Interviewer: The target is a DUF4760 domain-containing protein from Betaproteobacteria, with this sequence: MTRPEWIQSAGYVIAAVVAAFSIFSYFYTQKKQRSLDIVKFSLDQHRRLFDDEVLFEILNLIDSEDTEQRKLAAPSMGNKKRKLITFFEEMVLLVRAGYMSEDFALYMFGYYAMQARNNQHFMTDISTDHADFGIFFDFAEQYDQKKEVIKVSRVGITP

The starting design is an 83-residue minibinder: SPPLTPEQQARRAAEEAELAREFRAKQDELLKEYYRKNDEAEKATDDKKKKFRLKYKVLREYAYQLLLAAKEYYEKLLEVDSR

In silico complex, binder last:
């Protein structure tokens, strides 16, 4: 006639296991959602760079022949060039905050950061004080150092 | 939500495993295409500046296509989890 205390204890154990599994499932789903958000965010930054007419104009000039590149030195280009520099600095800050992988930032933007930093016409009227654009300078240097050893396998994306 | 039965858990795991296999296959396809196009860029010119620029474009396209494939994978994976 004993209400079996083992039945009640088994019920508590089963409930605890279900609760633990539910908590684990919640965090596992949140991890997958975070991964999707990072991918979407990275795609959005890639699109932003090439859809912004100011940024795209500067990128095209950096890729142009020297005679067209000279246009980067014009006083009217100063704010446009600084807009591109701050875009690169934003990307680095997003990498540091965990919203973009370092490899994608280097692959998507590093070439242009290095080319801009090393172009005398682009750097005309751009502060070289590290306090002003040090993140940009460091990023361009990072790409320059890594460009010879870049690995291309599954770049921080796992199933 | 009610807890999944063992059979339902097994079916979900199988679906997720299939999605992971499809994503890995896409990653391998994209990597093979990267190597092919990178070799084509290497052979397209003797000019070091042009060669580097061409190879960079191939690398960027590869990374972009990986992001697109990853987006599709995670969207499908979360859809399975929502059922």
């Amino acid at each position: 006639m004993t209400r079996p205390e083992w039945i009640q204890s088994a019920g508590y154990v089963i409930a605890a296991v279900v609760a633990a599994f539910s908590i684990f499932s919640y965090f596992y789903t949140q991890k997958k959602q975070r991964s999707l958000d990072i991918v979407k965010f990275s795609l959005d930054q890639h699109r932003r760079l090439f859809d912004d007419e100011v940024l795209f104009e500067i990128l095209n000039l950096i890729d142009s022949e020297d005679t067209e590149q000279r246009k980067l030195a014009a006083p009217s280009m100063g704010n446009k060039k600084r807009k591109l520099i701050t875009f690169f600095e934003e990307m680095v800050l997003l990498v540091r905050a965990g919203y973009m992988s370092e490899d994608f930032a280097l692959y998507m933007f590093g070439y242009y950061a290095m080319q801009a930093r090393n172009n005398q016409h682009f750097m005309t009227d751009i502060s070289t004080d590290h306090a002003d654009f040090g993140i940009f300078f460091d990023f361009a240097e990072q790409y320059d150092q890594k460009k010879e050893v870049i690995k291309v396998s599954r770049v921080g994306i796992t199933p | 939500s009610p807890p999944l039965t063992p059979e339902q858990q097994a079916r979900r795991a199988a679906e997720e495993a299939e999605l992971a296999r499809e994503f890995r296959a896409k990653q391998d396809e994209l990597l093979k295409e990267y190597y092919r196009k990178n070799d084509e860029a290497e052979k397209a010119t003797d000019d070091k500046k042009k060669k580097f620029r061409l190879k960079y474009k191939v690398l960027r396209e590869y990374a972009y296509q990986l992001l697109l494939a990853a987006k599709e994978y995670y969207e499908k994976l979360l859809e399975v989890d929502s059922r």

Designer: All structures and binding outcomes here are computed predictions, not experimental measurements.

Interviewer: What does K71E, in the binder's second helix, do?

Designer: It makes a far poorer predicted binder. K71 lies against target K40 and L43, and with glutamate there, no reliable binding pose emerges. Lysine's long hydrocarbon stem can cover a leucine while its charge reaches water. Glutamate is shorter and may bring its charge too near L43, however attractive pairing with the target's lysine looks.

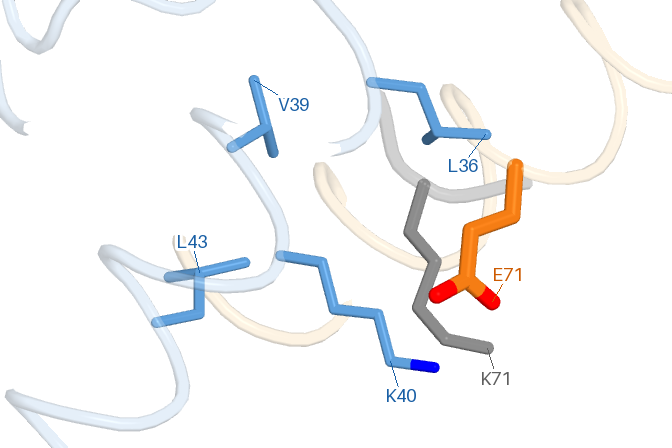
Binder mutation K71E, with the old side chain in gray, the new one in orange, and target L36, V39, K40 and L43 in blue. Throughout, dashed lines are the polar contacts of just the one model drawn; the description keeps to bonds found in a majority of the models.

Interviewer: What about L4P, in the loop near the binder's N-terminus?

Designer: That is expected to enhance affinity, and it becomes the best design so far. Neither residue at position 4 touches the target steadily, so direct contact doesn't explain the gain, though proline may stiffen the loop. Elsewhere, binder Y74 gains a hydrogen bond to the backbone of target P159, and binder A70 meets target T158. Binder F52 trades target Y111 and Y143 for E148, while binder L59 leaves target V152.

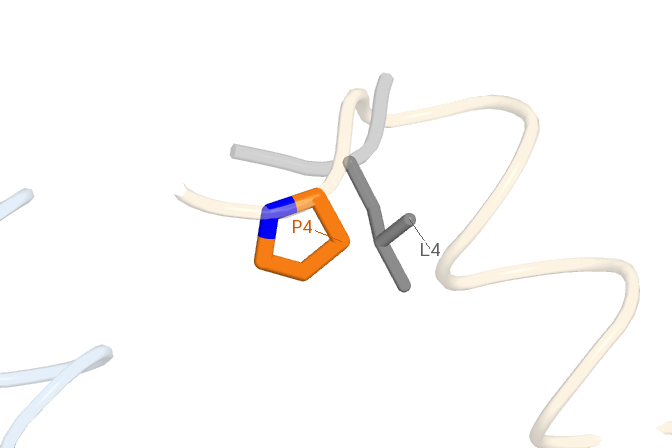
Binder mutation L4P, with no target residue near enough to draw.

Interviewer: With L4P carried forward, how does R60V in the second helix fare?

Designer: Predicted affinity falls sharply. R60 rests against target F50 and M108, whereas the valine design cannot be placed with confidence. Arginine can lay its long chain and flat tip along such side chains. Valine probably cannot reach them, and its branching near the backbone also suits a helix less well.

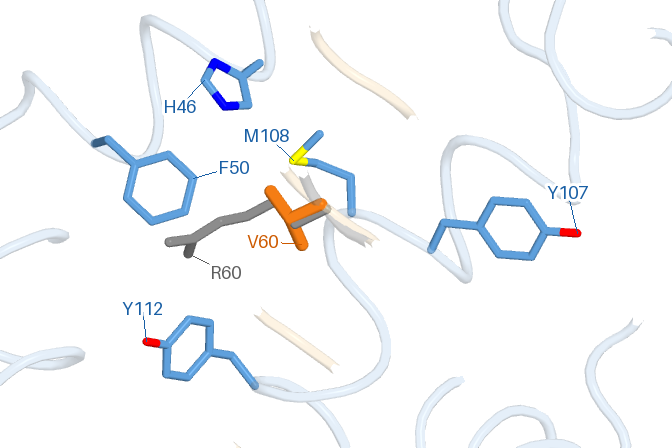
R60V overlaid on the earlier pose, with target H46, F50, Y107, M108 and Y112.

Interviewer: And Y34T, in the binder's first helix?

Designer: It is a poorer predicted binder. Threonine still touches target V152, as tyrosine does, but presumably covers it less fully than a broad ring. The binder also loses its contacts with target E148, T158 and P159, and new ones with F21 and Y111 do not make up the difference.

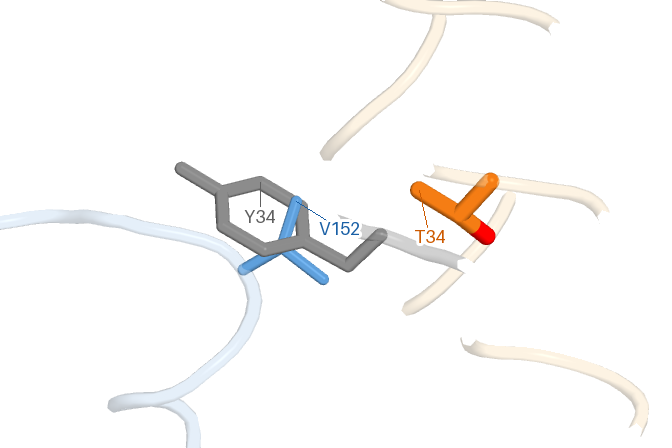
Y34T beside target V152.

Interviewer: Back on the second helix, what happens with Y56I?

Designer: It is expected to reduce affinity greatly. Y56 sits against target Y111 and Y112 and forms a hydrogen bond to the backbone of M108. Isoleucine keeps only the Y111 contact. Although binder R60 gains a hydrogen bond to target Y112, a short, branched side chain seems a poor substitute for a ring in this aromatic patch.

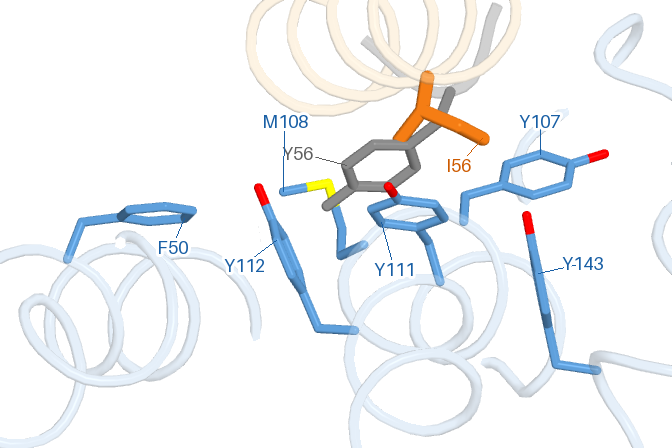
Y56I among target F50, Y107, M108, Y111, Y112 and Y143.

Interviewer: What does Y64Q do, two turns along that helix?

Designer: The result is a much poorer predicted binder. Y64 lies against target L43 and H46, and the glutamine design has no dependable pose. A flat ring offers a broad surface to both leucine and histidine, which a flexible, polar glutamine probably cannot match.

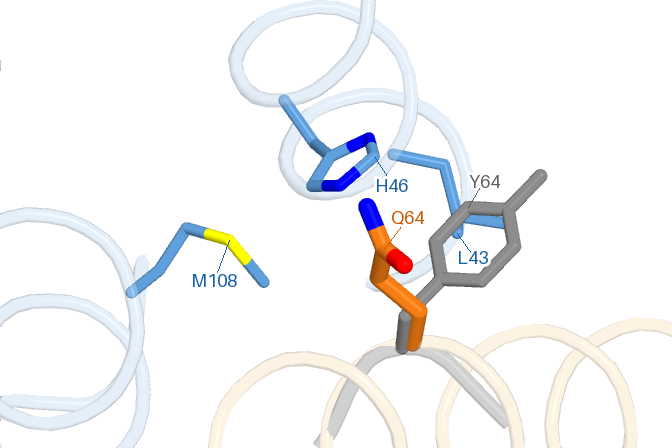
Y64Q overlaid on the earlier pose, with target L43, H46 and M108.

Interviewer: How about L59F, also in the second helix?

Designer: Expected affinity drops steeply. L59 fits against target Y107 and I150, while phenylalanine keeps Y107 and reaches V152 and V155 instead of I150. On the binder's first helix, Q27 loses its contact with target R154, and D28 loses its salt bridge to the same residue. The larger ring may be displacing this stretch of the target.

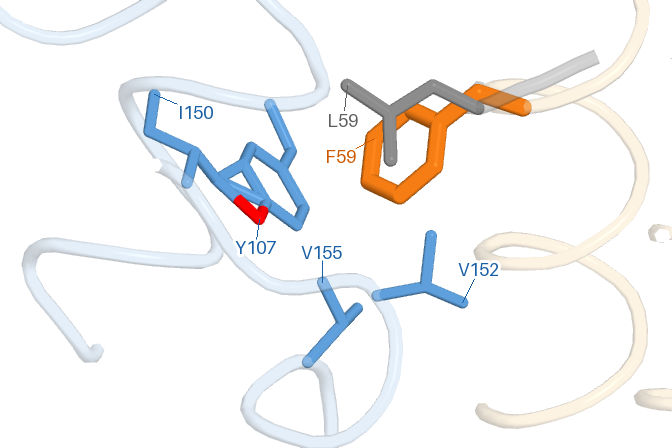
L59F with target Y107, I150, V152 and V155.

Interviewer: Y74F removes a hydroxyl group farther along the helix. What follows?

Designer: A large loss of predicted affinity. Y74 touches target S35 and L36 and hydrogen-bonds to the backbone of P159, the last residue of the target sequence. With phenylalanine, no convincing complex emerges. Because the ring is retained, the hydroxyl appears to matter, perhaps by securing the target's tail.

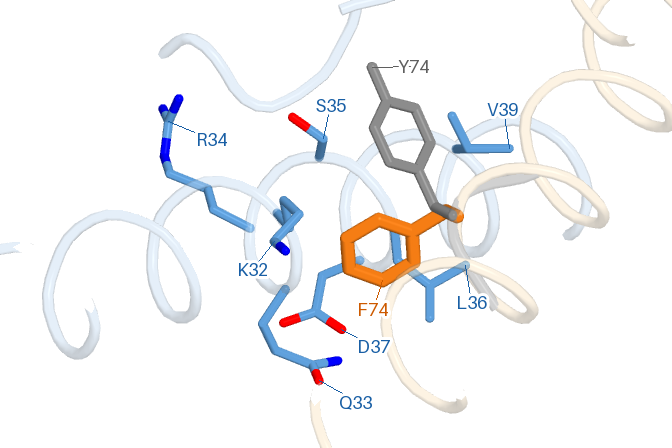
Y74F overlaid on the earlier pose, with target K32 through D37 and V39.

Interviewer: What comes of R24W, in the first helix?

Designer: It is a poorer predicted binder. Binder R24 sits near target R154, so replacing it might relieve repulsion, but tryptophan only grazes R154 and P159. Binder A63 also loses target F104, and binder A70 loses target T158, despite some new contacts elsewhere. The bulky ring apparently finds no pocket to fill.

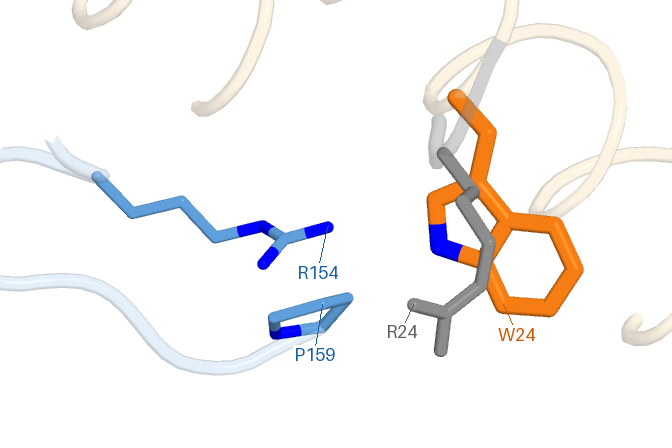
R24W near target R154 and P159.

Interviewer: And A70Q, in the second helix?

Designer: That mutation is expected to reduce affinity. Glutamine touches target V39 and T158 just as alanine does, but the salt bridge from binder D28 to target R154 disappears, along with the hydrogen bond from binder Y74 to target P159. A small residue here may let the target's tail settle close to the binder.

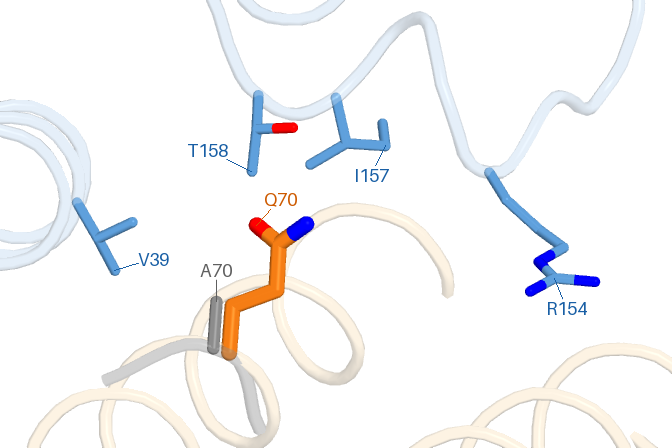
A70Q with target V39, R154, I157 and T158.

Interviewer: Returning to binder position 74, what does Y74I give?

Designer: A far poorer predicted binder. Isoleucine keeps target S35 and L36 and adds K32, but its side chain cannot hydrogen-bond to the backbone of P159. Both replacements tried here lack the hydroxyl, which suggests that nonpolar contact alone is not enough at this position.

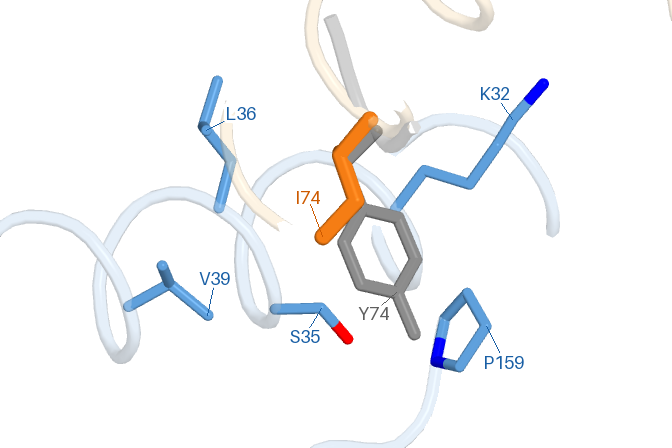
Y74I with target K32, S35, L36, V39 and P159.

Interviewer: Next door, E75R reverses a charge. How does that design do?

Designer: Its predicted binding is much weaker. E75 leans on target L36, and with arginine the binder has no trustworthy placement. The glutamate makes no salt bridge to the target, so its contacts don't readily explain this. Possibly a positive charge is unwelcome along a target helix carrying K32 and K40.

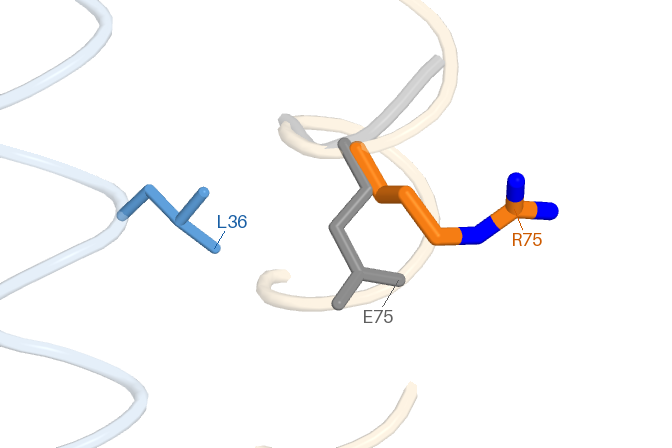
E75R overlaid on the earlier pose, beside target L36.

Interviewer: What about L78N, near the end of the second helix?

Designer: Affinity is expected to decrease. Leucine spans target K32, Q33 and L36, while asparagine exchanges that packing for a hydrogen bond to Q33. Water competes for such bonds, so this one probably does not repay the lost nonpolar contact.

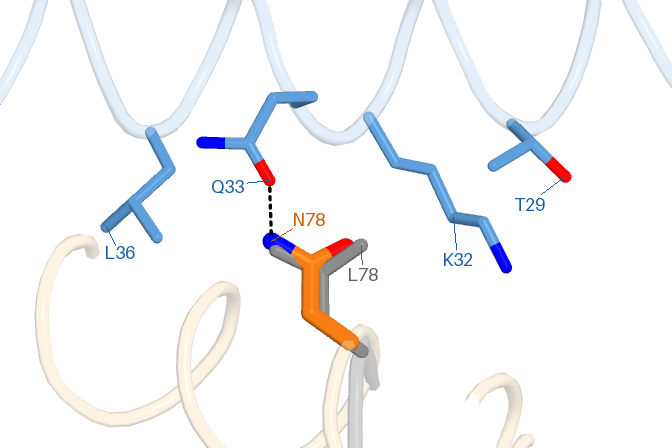
L78N with target T29, K32, Q33 and L36.

Interviewer: How does Y56F compare with the best design so far?

Designer: Predicted binding is about the same, and the mutation is not kept. Phenylalanine loses the hydrogen bond to the backbone of target M108 but nestles against M108, Y111 and Y112. Binder R60 and Y62 gain hydrogen bonds to target Y112 and the R154 backbone, respectively. Set beside Y56I, this suggests that the ring matters more than the hydroxyl in this sequence.

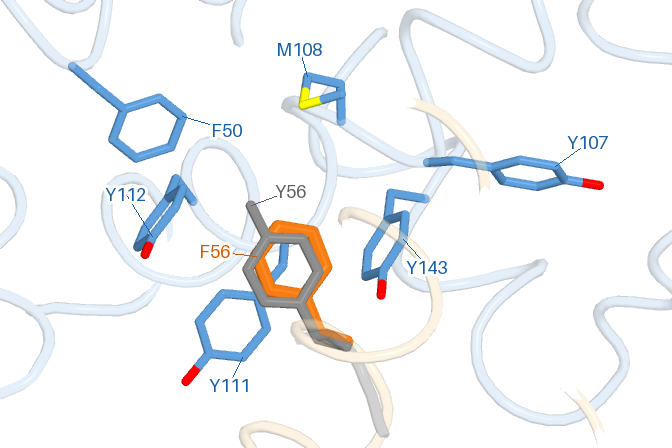
Y56F among target F50, Y107, M108, Y111, Y112 and Y143.

Interviewer: And F52L, a turn earlier in the helix?

Designer: It is a better predicted binder, making L4P/F52L the best design so far. Phenylalanine touches target E148, whereas leucine rests against K147, and binder P4 now meets target F21. The smaller side chain may fit more comfortably along the lysine's hydrocarbon stem than the ring does beside a glutamate.

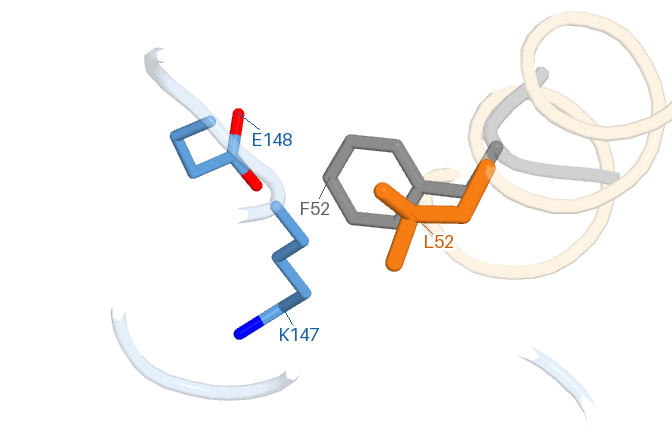
F52L beside target K147 and E148.

Interviewer: What does K71E do on top of L4P/F52L?

Designer: Again it is expected to reduce affinity severely. Binder K71 still lies across target K40 and L43, and glutamate leaves the pose uncertain. The same result in both backgrounds supports a need for lysine's reach or its charge, though this mutation cannot separate the two.

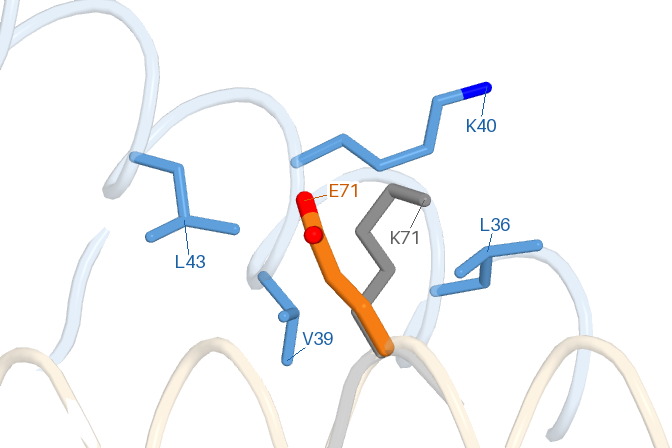
K71E overlaid on the earlier pose, with target L36, V39, K40 and L43.

Interviewer: And Y56F on top of L4P/F52L?

Designer: This time it is a far poorer predicted binder. Y56 hydrogen-bonds to the backbone of target M108 and touches M108, Y111 and Y112, but F56 has no stable contact. The pose shifts, and the binder loses its hold on target R154 and I150. The two Y56F designs differ only at position 52, so the hydroxyl may become a more important anchor once leucine is there.

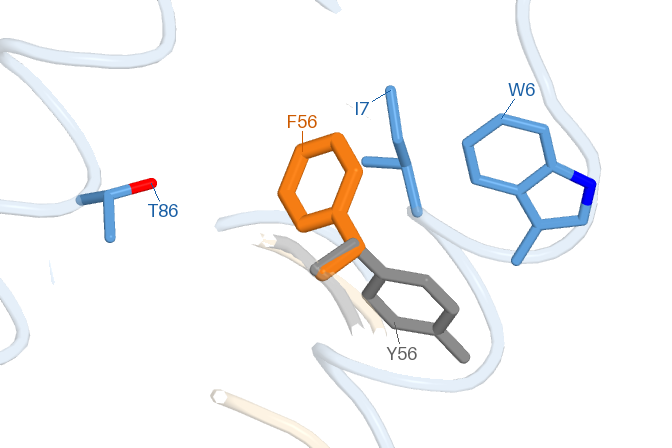
Y56F with the earlier binder overlaid on the new pose, near target W6, I7 and T86.

Interviewer: Which design is best overall?

Designer: L4P/F52L, a far better predicted binder than the starting design, with a confidently modelled interface. Its sequence is: SPPPTPEQQARRAAEEAELAREFRAKQDELLKEYYRKNDEAEKATDDKKKKLRLKYKVLREYAYQLLLAAKEYYEKLLEVDSR

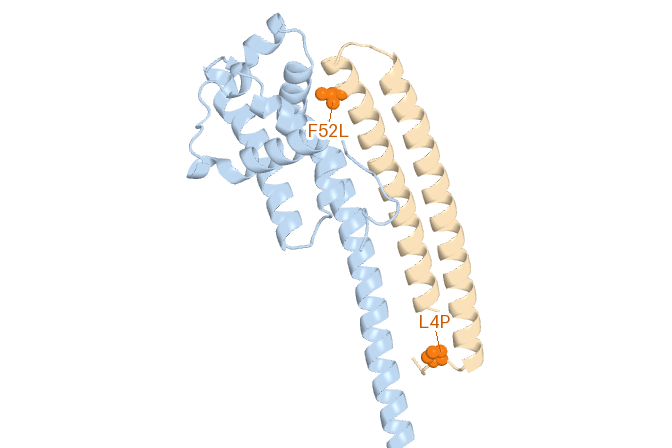
The final complex, with the target in pale blue, the binder in pale orange, and binder P4 and L52 as orange spheres.

Interviewer: So what does this target want from a binder?

Designer: The predictions favor a long helical face of nonpolar and aromatic side chains. At its center, binder L67 meets target V39, L43, F104 and M108, though no mutation tests it. Around it, the binder does best with tyrosine at 56 for target M108, Y111 and Y112, at 64 for L43 and H46, and at 74 for S35 and L36. The hydroxyl at 74 seems important, although its bond to target P159 is absent from the final model. Long side chains are favored at binder R60 and K71, apparently for their packing, and glutamate is preferred to arginine at 75.

Fit seems to count for more than bulk, with leucine favored at binder positions 52, 59 and 78, alanine at 70, and proline at 4 in the loop. The first helix adds support, with Y34 on target V152 and D28 paired with target R154.

The predictions argue against reversing the binder's charges at 71 or 75, enlarging 24, 59 or 70, shrinking 34, 60 or 64, and trading leucine's packing at 78 for a hydrogen bond. They also favor keeping the hydroxyl at 56, since its removal is tolerated in one design and very costly in a close relative.